# A minibinder against a Microbacterium AAA domain-containing protein

The starting design is a 64-residue helical minibinder that lies across a largely helical face of its target, an AAA domain-containing protein from an unclassified Microbacterium. Every structure and every effect on binding described here is computed, not measured.

Target sequence: PFTSARPPRHIAAGGTPLPEYRATAHPATGGTADPRVILAATQTVRDLLATGTVTTPDGTRTLDPSDVAVIAPHVEQSALAAASLADLPDVFVGTINQAQGLQREAVVAIHPLLGHDVTERFALDLGRLCVALSRHRAHVTVITDERSPESLAEALREQPQHSTFALHAALLARLLGTT

Starting binder sequence: SKFKKLKDDLEENPDDDPSDMFDIFADFMEENGGFDDDDFDNMSEEDEDEFADIMEIILLRLIR

Here is the predicted structure of the unmutated complex.
Amino acid sequence: PFTSARPPRHIAAGGTPLPEYRATAHPATGGTADPRVILAATQTVRDLLATGTVTTPDGTRTLDPSDVAVIAPHVEQSALAAASLADLPDVFVGTINQAQGLQREAVVAIHPLLGHDVTERFALDLGRLCVALSRHRAHVTVITDERSPESLAEALREQPQHSTFALHAALLARLLGTT
Amino acid sequence: SKFKKLKDDLEENPDDDPSDMFDIFADFMEENGGFDDDDFDNMSEEDEDEFADIMEIILLRLIR
Repeated sequence: PFTSARPPRHIAAGGTPLPEYRATAHPATGGTADPRVILAATQTVRDLLATGTVTTPDGTRTLDPSDVAVIAPHVEQSALAAASLADLPDVFVGTINQAQGLQREAVVAIHPLLGHDVTERFALDLGRLCVALSRHRAHVTVITDERSPESLAEALREQPQHSTFALHAALLARLLGTT
Repeated sequence: SKFKKLKDDLEENPDDDPSDMFDIFADFMEENGGFDDDDFDNMSEEDEDEFADIMEIILLRLIR
């Protein structure tokens, strides 16, 4: 059961409600095509479809493949994820540009930083993340790697006056700490 | 700059749900060329500064 002043919507996995936004961290060595990142994204899709339900004011129903999208910042990532999910063609897989106008109940978004050093393009990578976070109706999981929190912490220690490093680190910590 | 209007719109709605802010931002980016690496690589310094300001607005609301 749910309660809300606005039309409430949530996804549960195995009966456990998921937060609207979460992140999961995975071992990866960097690189945009790391197979562990692709597997984490596609396995998240399969886990959601295996036990996921979506609850709206009209009731609760099982998630279908057409309820789910994988959104990647790079074309190679989307191509690899689509190949891995070829048995589930109704799951949308694409880049942020290909997802323009898309809305799905659940979104699995690959984090644009993927554990590489925080660079001069940091604000642009946050913009990609923000757009990916706009494609869901009920839930988004951000796929990141285990190094991203430490990479941000190191960047902040080296440049403690950099305003967006602190805010992004707080955002990532919140997403990783949600239940 | 093209980001000024977006920044003003976000500031005028300080209590918006984070998903609404993401939708406003996404709609703006779609109208202005999308998110190709080339689009971001060719931004002027002024556009980059305003883009960073917008990211700070969004981030502050997500972590409050």

The binder's helix 2 sets Phe22, Phe25 and Ala26 against the target stretch from Gly127 to Ser134. A loop carrying Phe35 leads to helix 3, whose Asp37 and Asp41 pair with target arginines. Helix 4 runs from the target's Ala123 toward Leu167, Leu171 and Arg174. Each round alters the incumbent, the best design so far, and is judged against it.

## Helix 4 along the target's leucines

Q: What happens to binding in the L59H/I63A variant?

A: It is predicted to go down. In the incumbent, Leu59 rests on the target's Leu167, and Ile63 on Ala170 and Leu171. The variant yields no reliable pose, so its contacts are unknown. A polar histidine and a small alanine probably cover this greasy patch poorly, though their effects cannot be separated.

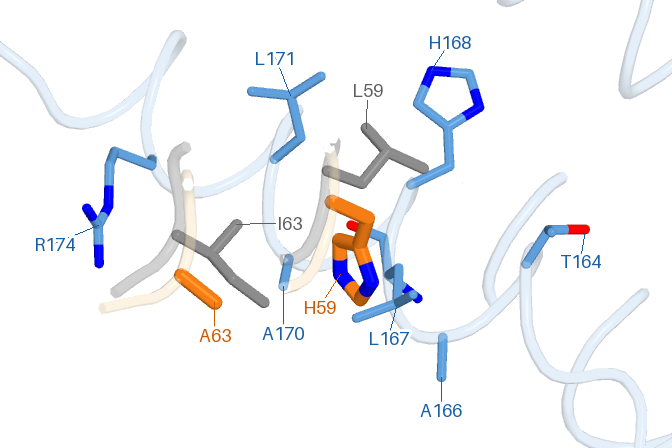
L59H/I63A, laid onto the earlier design's pose near target Leu167, Ala170 and Leu171, with old side chains gray, new ones orange and target residues blue. Throughout, dashed lines are the polar contacts of just the one model drawn; the text counts only contacts that most of the models share.

Q: Does A52L/M55I compromise binding?

A: No, predicted binding is about the same. Ala52 only grazes the target, whereas Leu52 settles against its Ala123. Ile55 keeps methionine's contacts with target Leu126 and Cys130 but misses Gly127, and the binder's Leu62 picks up target Tyr21. These hydrophobic swaps bring no net gain, so the incumbent stays.

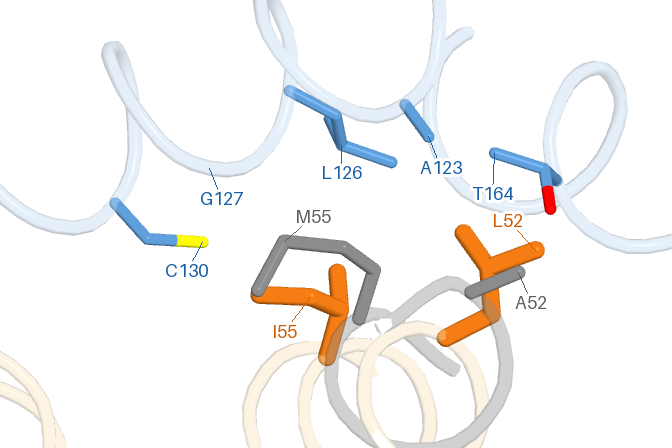
A52L/M55I beside target Ala123, Leu126, Gly127 and Cys130.

## Helix 2 and the following loop

Q: Would E30Q tighten or loosen the grip on the target?

A: Neither, likely. Glu30 leans on the target's Gln100, hydrogen-bonds to the backbone of Gly101 and forms a salt bridge with Arg135. Neutral glutamine keeps only the Gln100 contact. The polar links seem to add little, perhaps because water competes for such partners. Glu30 is retained.

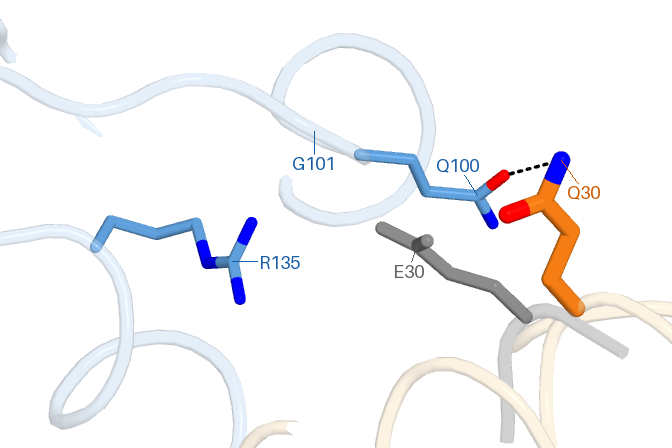
E30Q with target Gln100, Gly101 and Arg135.

Q: Does the F25Y/I63L variant bind more tightly than the incumbent does?

A: No, just about as tightly in the model. Tyr25 preserves phenylalanine's packing on target Gly127, Cys130 and Val131 and adds a hydrogen bond to the Gly127 backbone. Leu63 keeps Ala170 and Leu171 while extending its packing to Leu167 and Arg174, and the binder's Ser19 meets target Arg6. The added contacts bring no clear benefit, and neither change is kept.

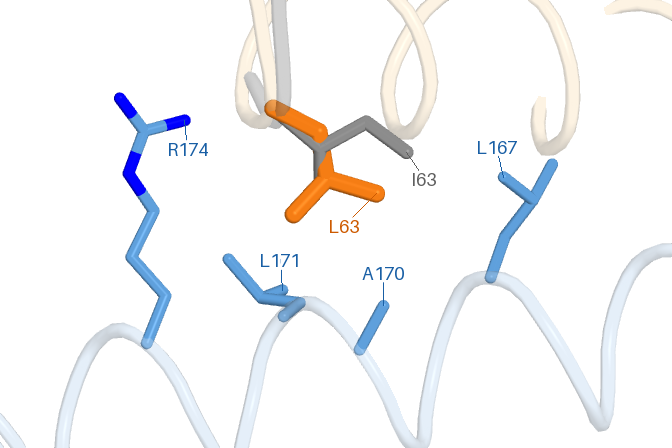
I63L among target Leu167, Ala170, Leu171 and Arg174.

Q: Does binding survive A26L/F35S intact?

A: No, it is expected to weaken. Ala26 sits against the target's Val131, and Phe35 covers Ile96 and Val131. No trustworthy pose emerges for the variant. Leucine may crowd the space that alanine fits, serine may leave a hydrophobic surface bare, or both.

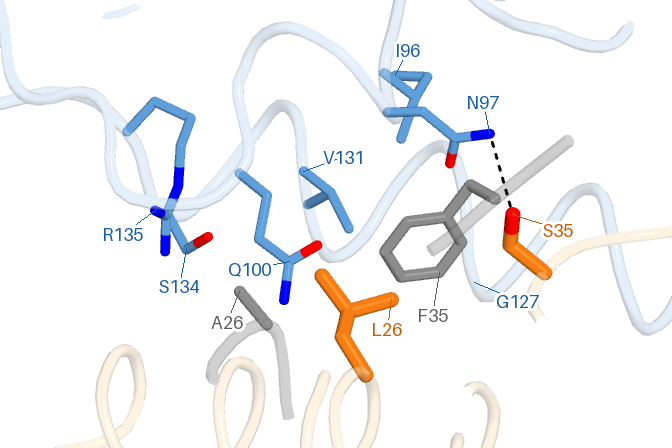
A26L/F35S near target Ile96, Asn97 and Val131.

## Helix 4 from Leu126 to Leu175 of the target

Q: Where does the M55D variant stand relative to the incumbent?

A: Behind it in predicted binding. Met55 lies on the target's Leu126, Gly127 and Cys130, and with aspartate the model finds no dependable pose. This surface offers a carboxylate no positive partner, so shedding its water is probably costly. The earlier tolerance of isoleucine also suggests a site that prefers a nonpolar side chain.

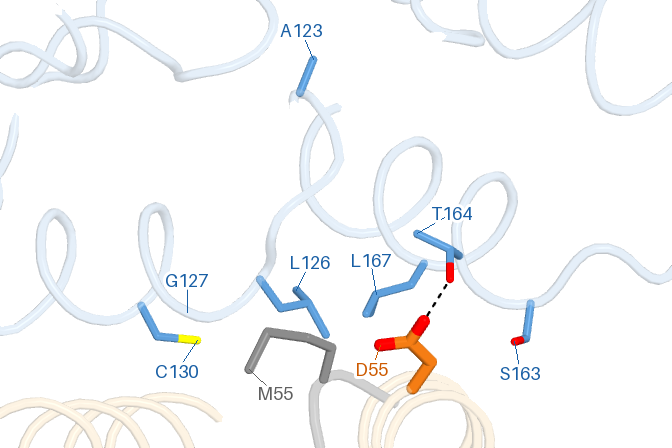
M55D facing target Leu126, Gly127 and Cys130.

Q: What happens to binding with L59V?

A: It likely goes up. Leu59 contacts only the target's Leu167, while the smaller valine nestles among Leu126, Leu167 and Leu171. The binder's Ile63 also gains packing on Arg174, although hydrogen bonds from Glu56 to target Ser163 and from the Leu62 backbone to Arg174 disappear. A compact side chain may let the helix seat better among the leucines. This variant becomes the incumbent.

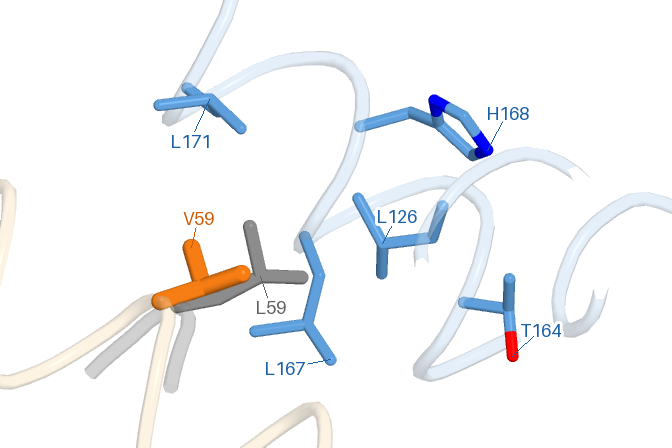
L59V among target Leu126, Leu167 and Leu171.

Q: Does S19A/L62F compromise binding?

A: It doesn't; it greatly strengthens predicted binding. Position 19 only brushes the target's Tyr21, as serine or as alanine. Leu62 reaches just Leu171, whereas Phe62 spreads across Tyr21, Leu171, Arg174 and Leu175. The binder's Phe51 also gains contact with target Leu124. The broad ring filling a mostly hydrophobic recess is the plausible explanation, though neither change is tested alone. Both pass into the new incumbent.

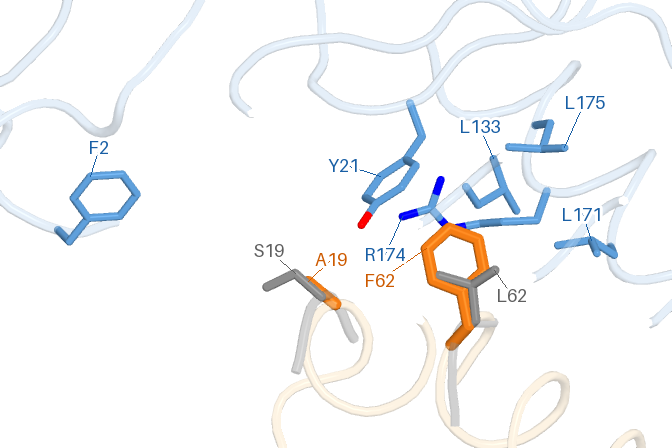
S19A/L62F with target Tyr21, Leu171, Arg174 and Leu175.

## Helices 2 and 4 side by side

Q: Would A19I/E30N tighten or loosen the grip?

A: Loosen it, the prediction says. Ile19 trades alanine's faint contact with target Tyr21 for packing on Arg6, which also forms a salt bridge with the binder's Asp23. Asn30 touches and hydrogen-bonds to target Gln100 but loses Gly101 and Arg135. E30Q gave up those same links harmlessly, so the contacts do not explain the decline. Asparagine's poor fit to helices or the added bulk at 19 might contribute.

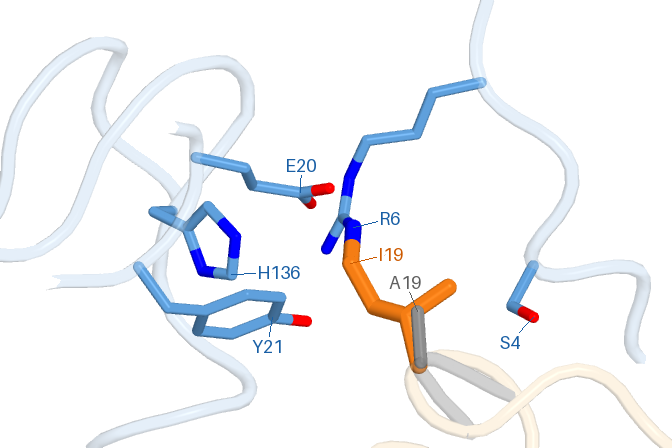
A19I near target Arg6 and Tyr21.

Q: Does the A19G/F51Y variant bind more tightly than the incumbent?

A: No, the two are predicted to bind about equally. Gly19, like alanine, hardly meets the target's Tyr21. Tyr51 keeps phenylalanine's packing on target Ala123, gives up Leu124, and hydrogen-bonds to the backbones of Ala123 and Gly127. The polar gain may simply offset the lost packing. The incumbent is unchanged.

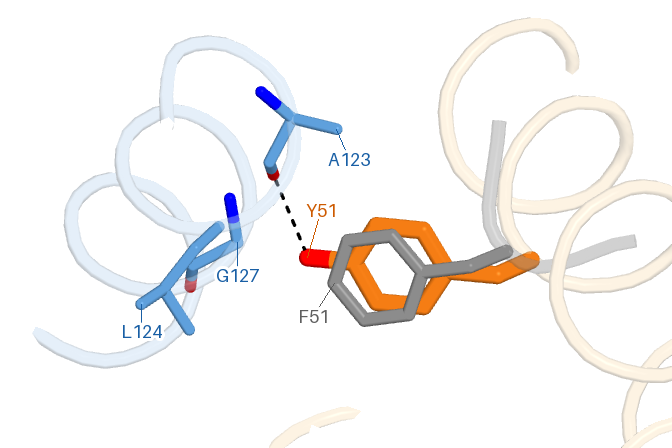
F51Y beside target Ala123, Leu124 and Gly127.

Q: Does binding survive F25L/E56R intact?

A: No, it weakens in the model. Leu25 still touches target Gly127 and Val131 but lacks phenylalanine's reach to Cys130. Arg56 lies on target Leu167, as glutamate does. Elsewhere, the binder's Met55 gains Cys130 and its Phe51 loses Leu124. A ring may cover the flat surface at Gly127 better, consistent with the tolerance of tyrosine, but the charge reversal at 56 could also be responsible.

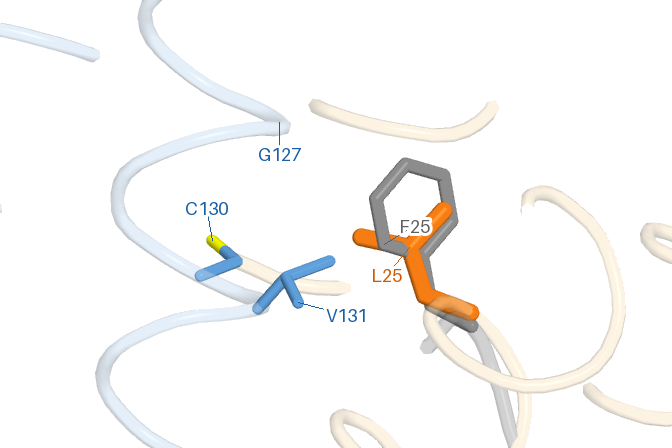
F25L over target Gly127, Cys130 and Val131.

Q: Where does A26Q/F62S stand relative to the incumbent?

A: Far behind in computed binding. Gln26 leaves alanine's spot on target Val131 to hydrogen-bond with Ser134 and Arg135 and lie along the latter. Ser62 holds no lasting contact, abandoning the recess formed by Tyr21, Leu171, Arg174 and Leu175. The binder's Phe22 also loses Tyr21, while Ile63 gains a backbone hydrogen bond to Arg174. Removing the ring is the likely main cost, given the gain when it arrived, though Gln26 may share the blame.

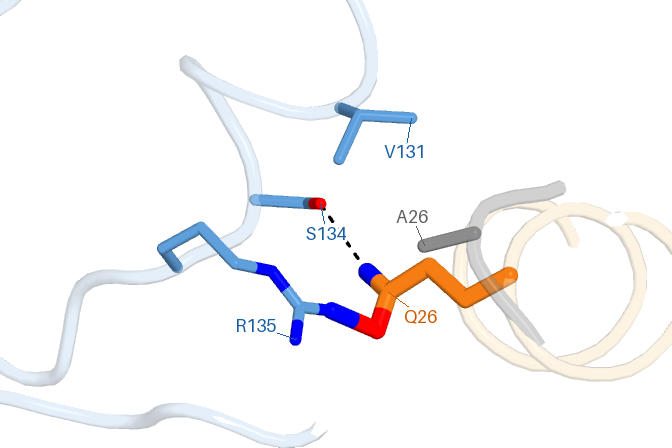
A26Q near target Val131, Ser134 and Arg135.

Q: What happens to binding in the V59R variant?

A: It is predicted to fall steeply. Val59 fits between the target's Leu126, Leu167 and Leu171, and with arginine no credible pose is found. A long, charged side chain probably has neither room nor a partner there. This agrees with valine outperforming leucine and with the setback for the variant containing histidine.

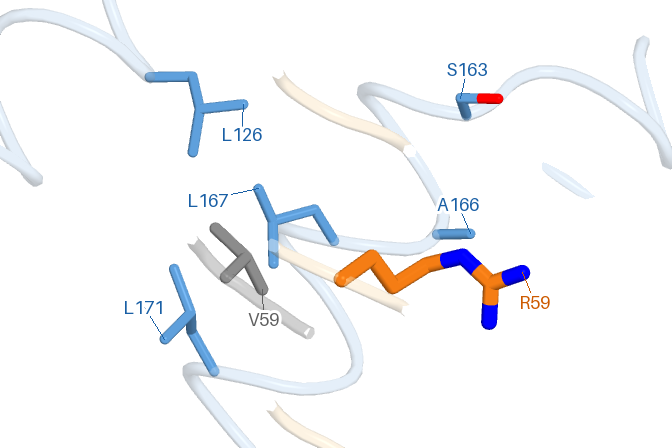
V59R facing target Leu126, Leu167 and Leu171.

## The loop and helix 3

Q: Does F35L/F40Y compromise binding?

A: No, it is predicted to strengthen it. In this incumbent, Phe35 touches target Ile96, Leu124, Gly127, Arg128 and Val131. Leu35 keeps Leu124, Arg128 and Val131, and its backbone hydrogen bond moves from Asn97 to Arg128. Tyr40 extends phenylalanine's contact with Leu124 to Arg121 and Ala123, and the binder's Asp36 gains a hydrogen bond to target Asn97. The loop may settle more comfortably, or tyrosine may suit this partly polar rim. The pair shares the credit and forms the new incumbent.

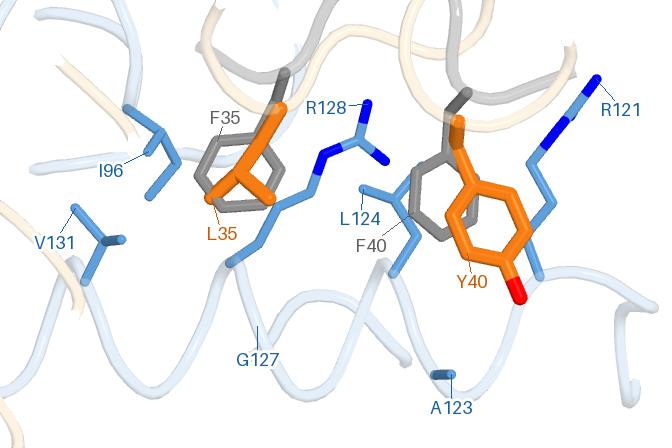
F35L/F40Y with target Arg121, Ala123, Leu124, Arg128 and Val131.

## Helix 4 beside the target's Ala170

Q: Would I63L tighten or loosen the grip?

A: Neither, likely. Leucine covers the same target residues as isoleucine, Ala170, Leu171 and Arg174, and adds a backbone hydrogen bond to Arg174. The binder's Leu35 gains a backbone bond to target Asn97, while its Tyr40 slips off Ala123 and its Phe62 off Arg174. These shifts appear to cancel, so Ile63 stays.

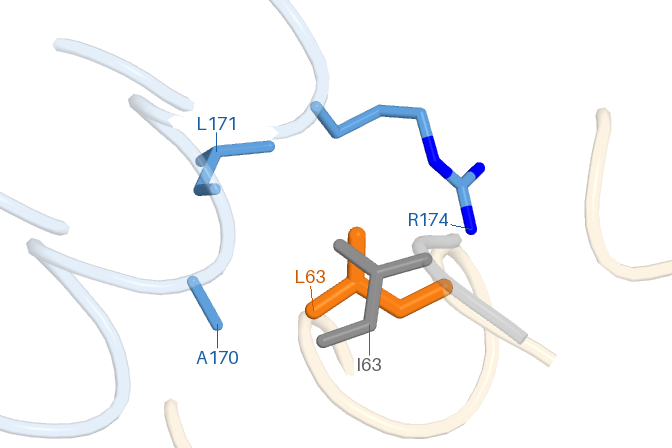
I63L against target Ala170, Leu171 and Arg174.

Q: Does the I63V variant bind more tightly than the incumbent?

A: No, about as tightly by prediction. Valine is a carbon smaller than isoleucine yet still reaches the target's Ala170, Leu171 and Arg174. The site seems indifferent to the exact shape of a branched hydrophobic residue, and the incumbent stands.

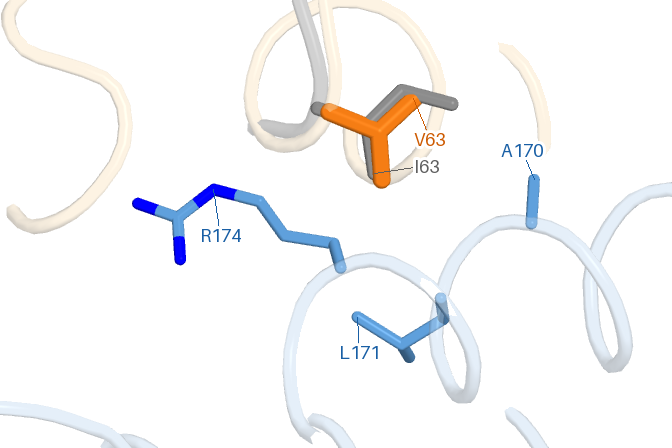
I63V against target Ala170, Leu171 and Arg174.

## The whole interface

The best design overall carries S19A/F35L/F40Y/L59V/L62F. It is predicted to bind far better than the starting design, and its interface is modelled with confidence.

Final binder sequence: SKFKKLKDDLEENPDDDPADMFDIFADFMEENGGLDDDDYDNMSEEDEDEFADIMEIIVLRFIR

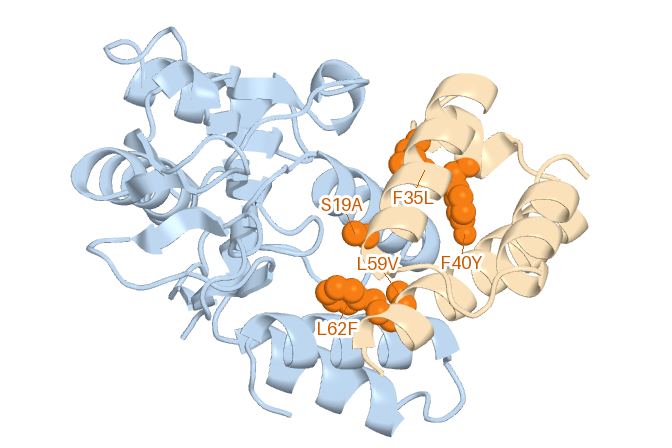
The final complex, with the target pale blue, the binder pale orange and side chains that differ from the start as orange spheres.

The predictions favor a continuous hydrophobic face with side chains sized to each site. On helix 4, that means compact valine at 59 among the target's Leu126, Leu167 and Leu171, and phenylalanine at 62 in the recess by Tyr21 and Leu175. Position 55 suits a nonpolar residue, and 63 accepts isoleucine, leucine or valine.

The best-ranked arrangement also has aromatic rings at 25 and 51, small residues at 19 and 26, and Leu35 with Tyr40 around the target's Leu124, though all of this rests on paired changes. The binder's Phe22 packs on the target, and its Asp37 and Asp41 pair with target arginines, but none of these is varied. The charge at 30 appears dispensable.

The predictions most clearly disfavor aspartate at 55 and arginine at 59, and they caution against serine in place of the hydrophobic residues at 35 and 62. Extra hydrogen bonds do not reliably improve predicted binding, and are a poor exchange for well-fitted hydrophobic packing.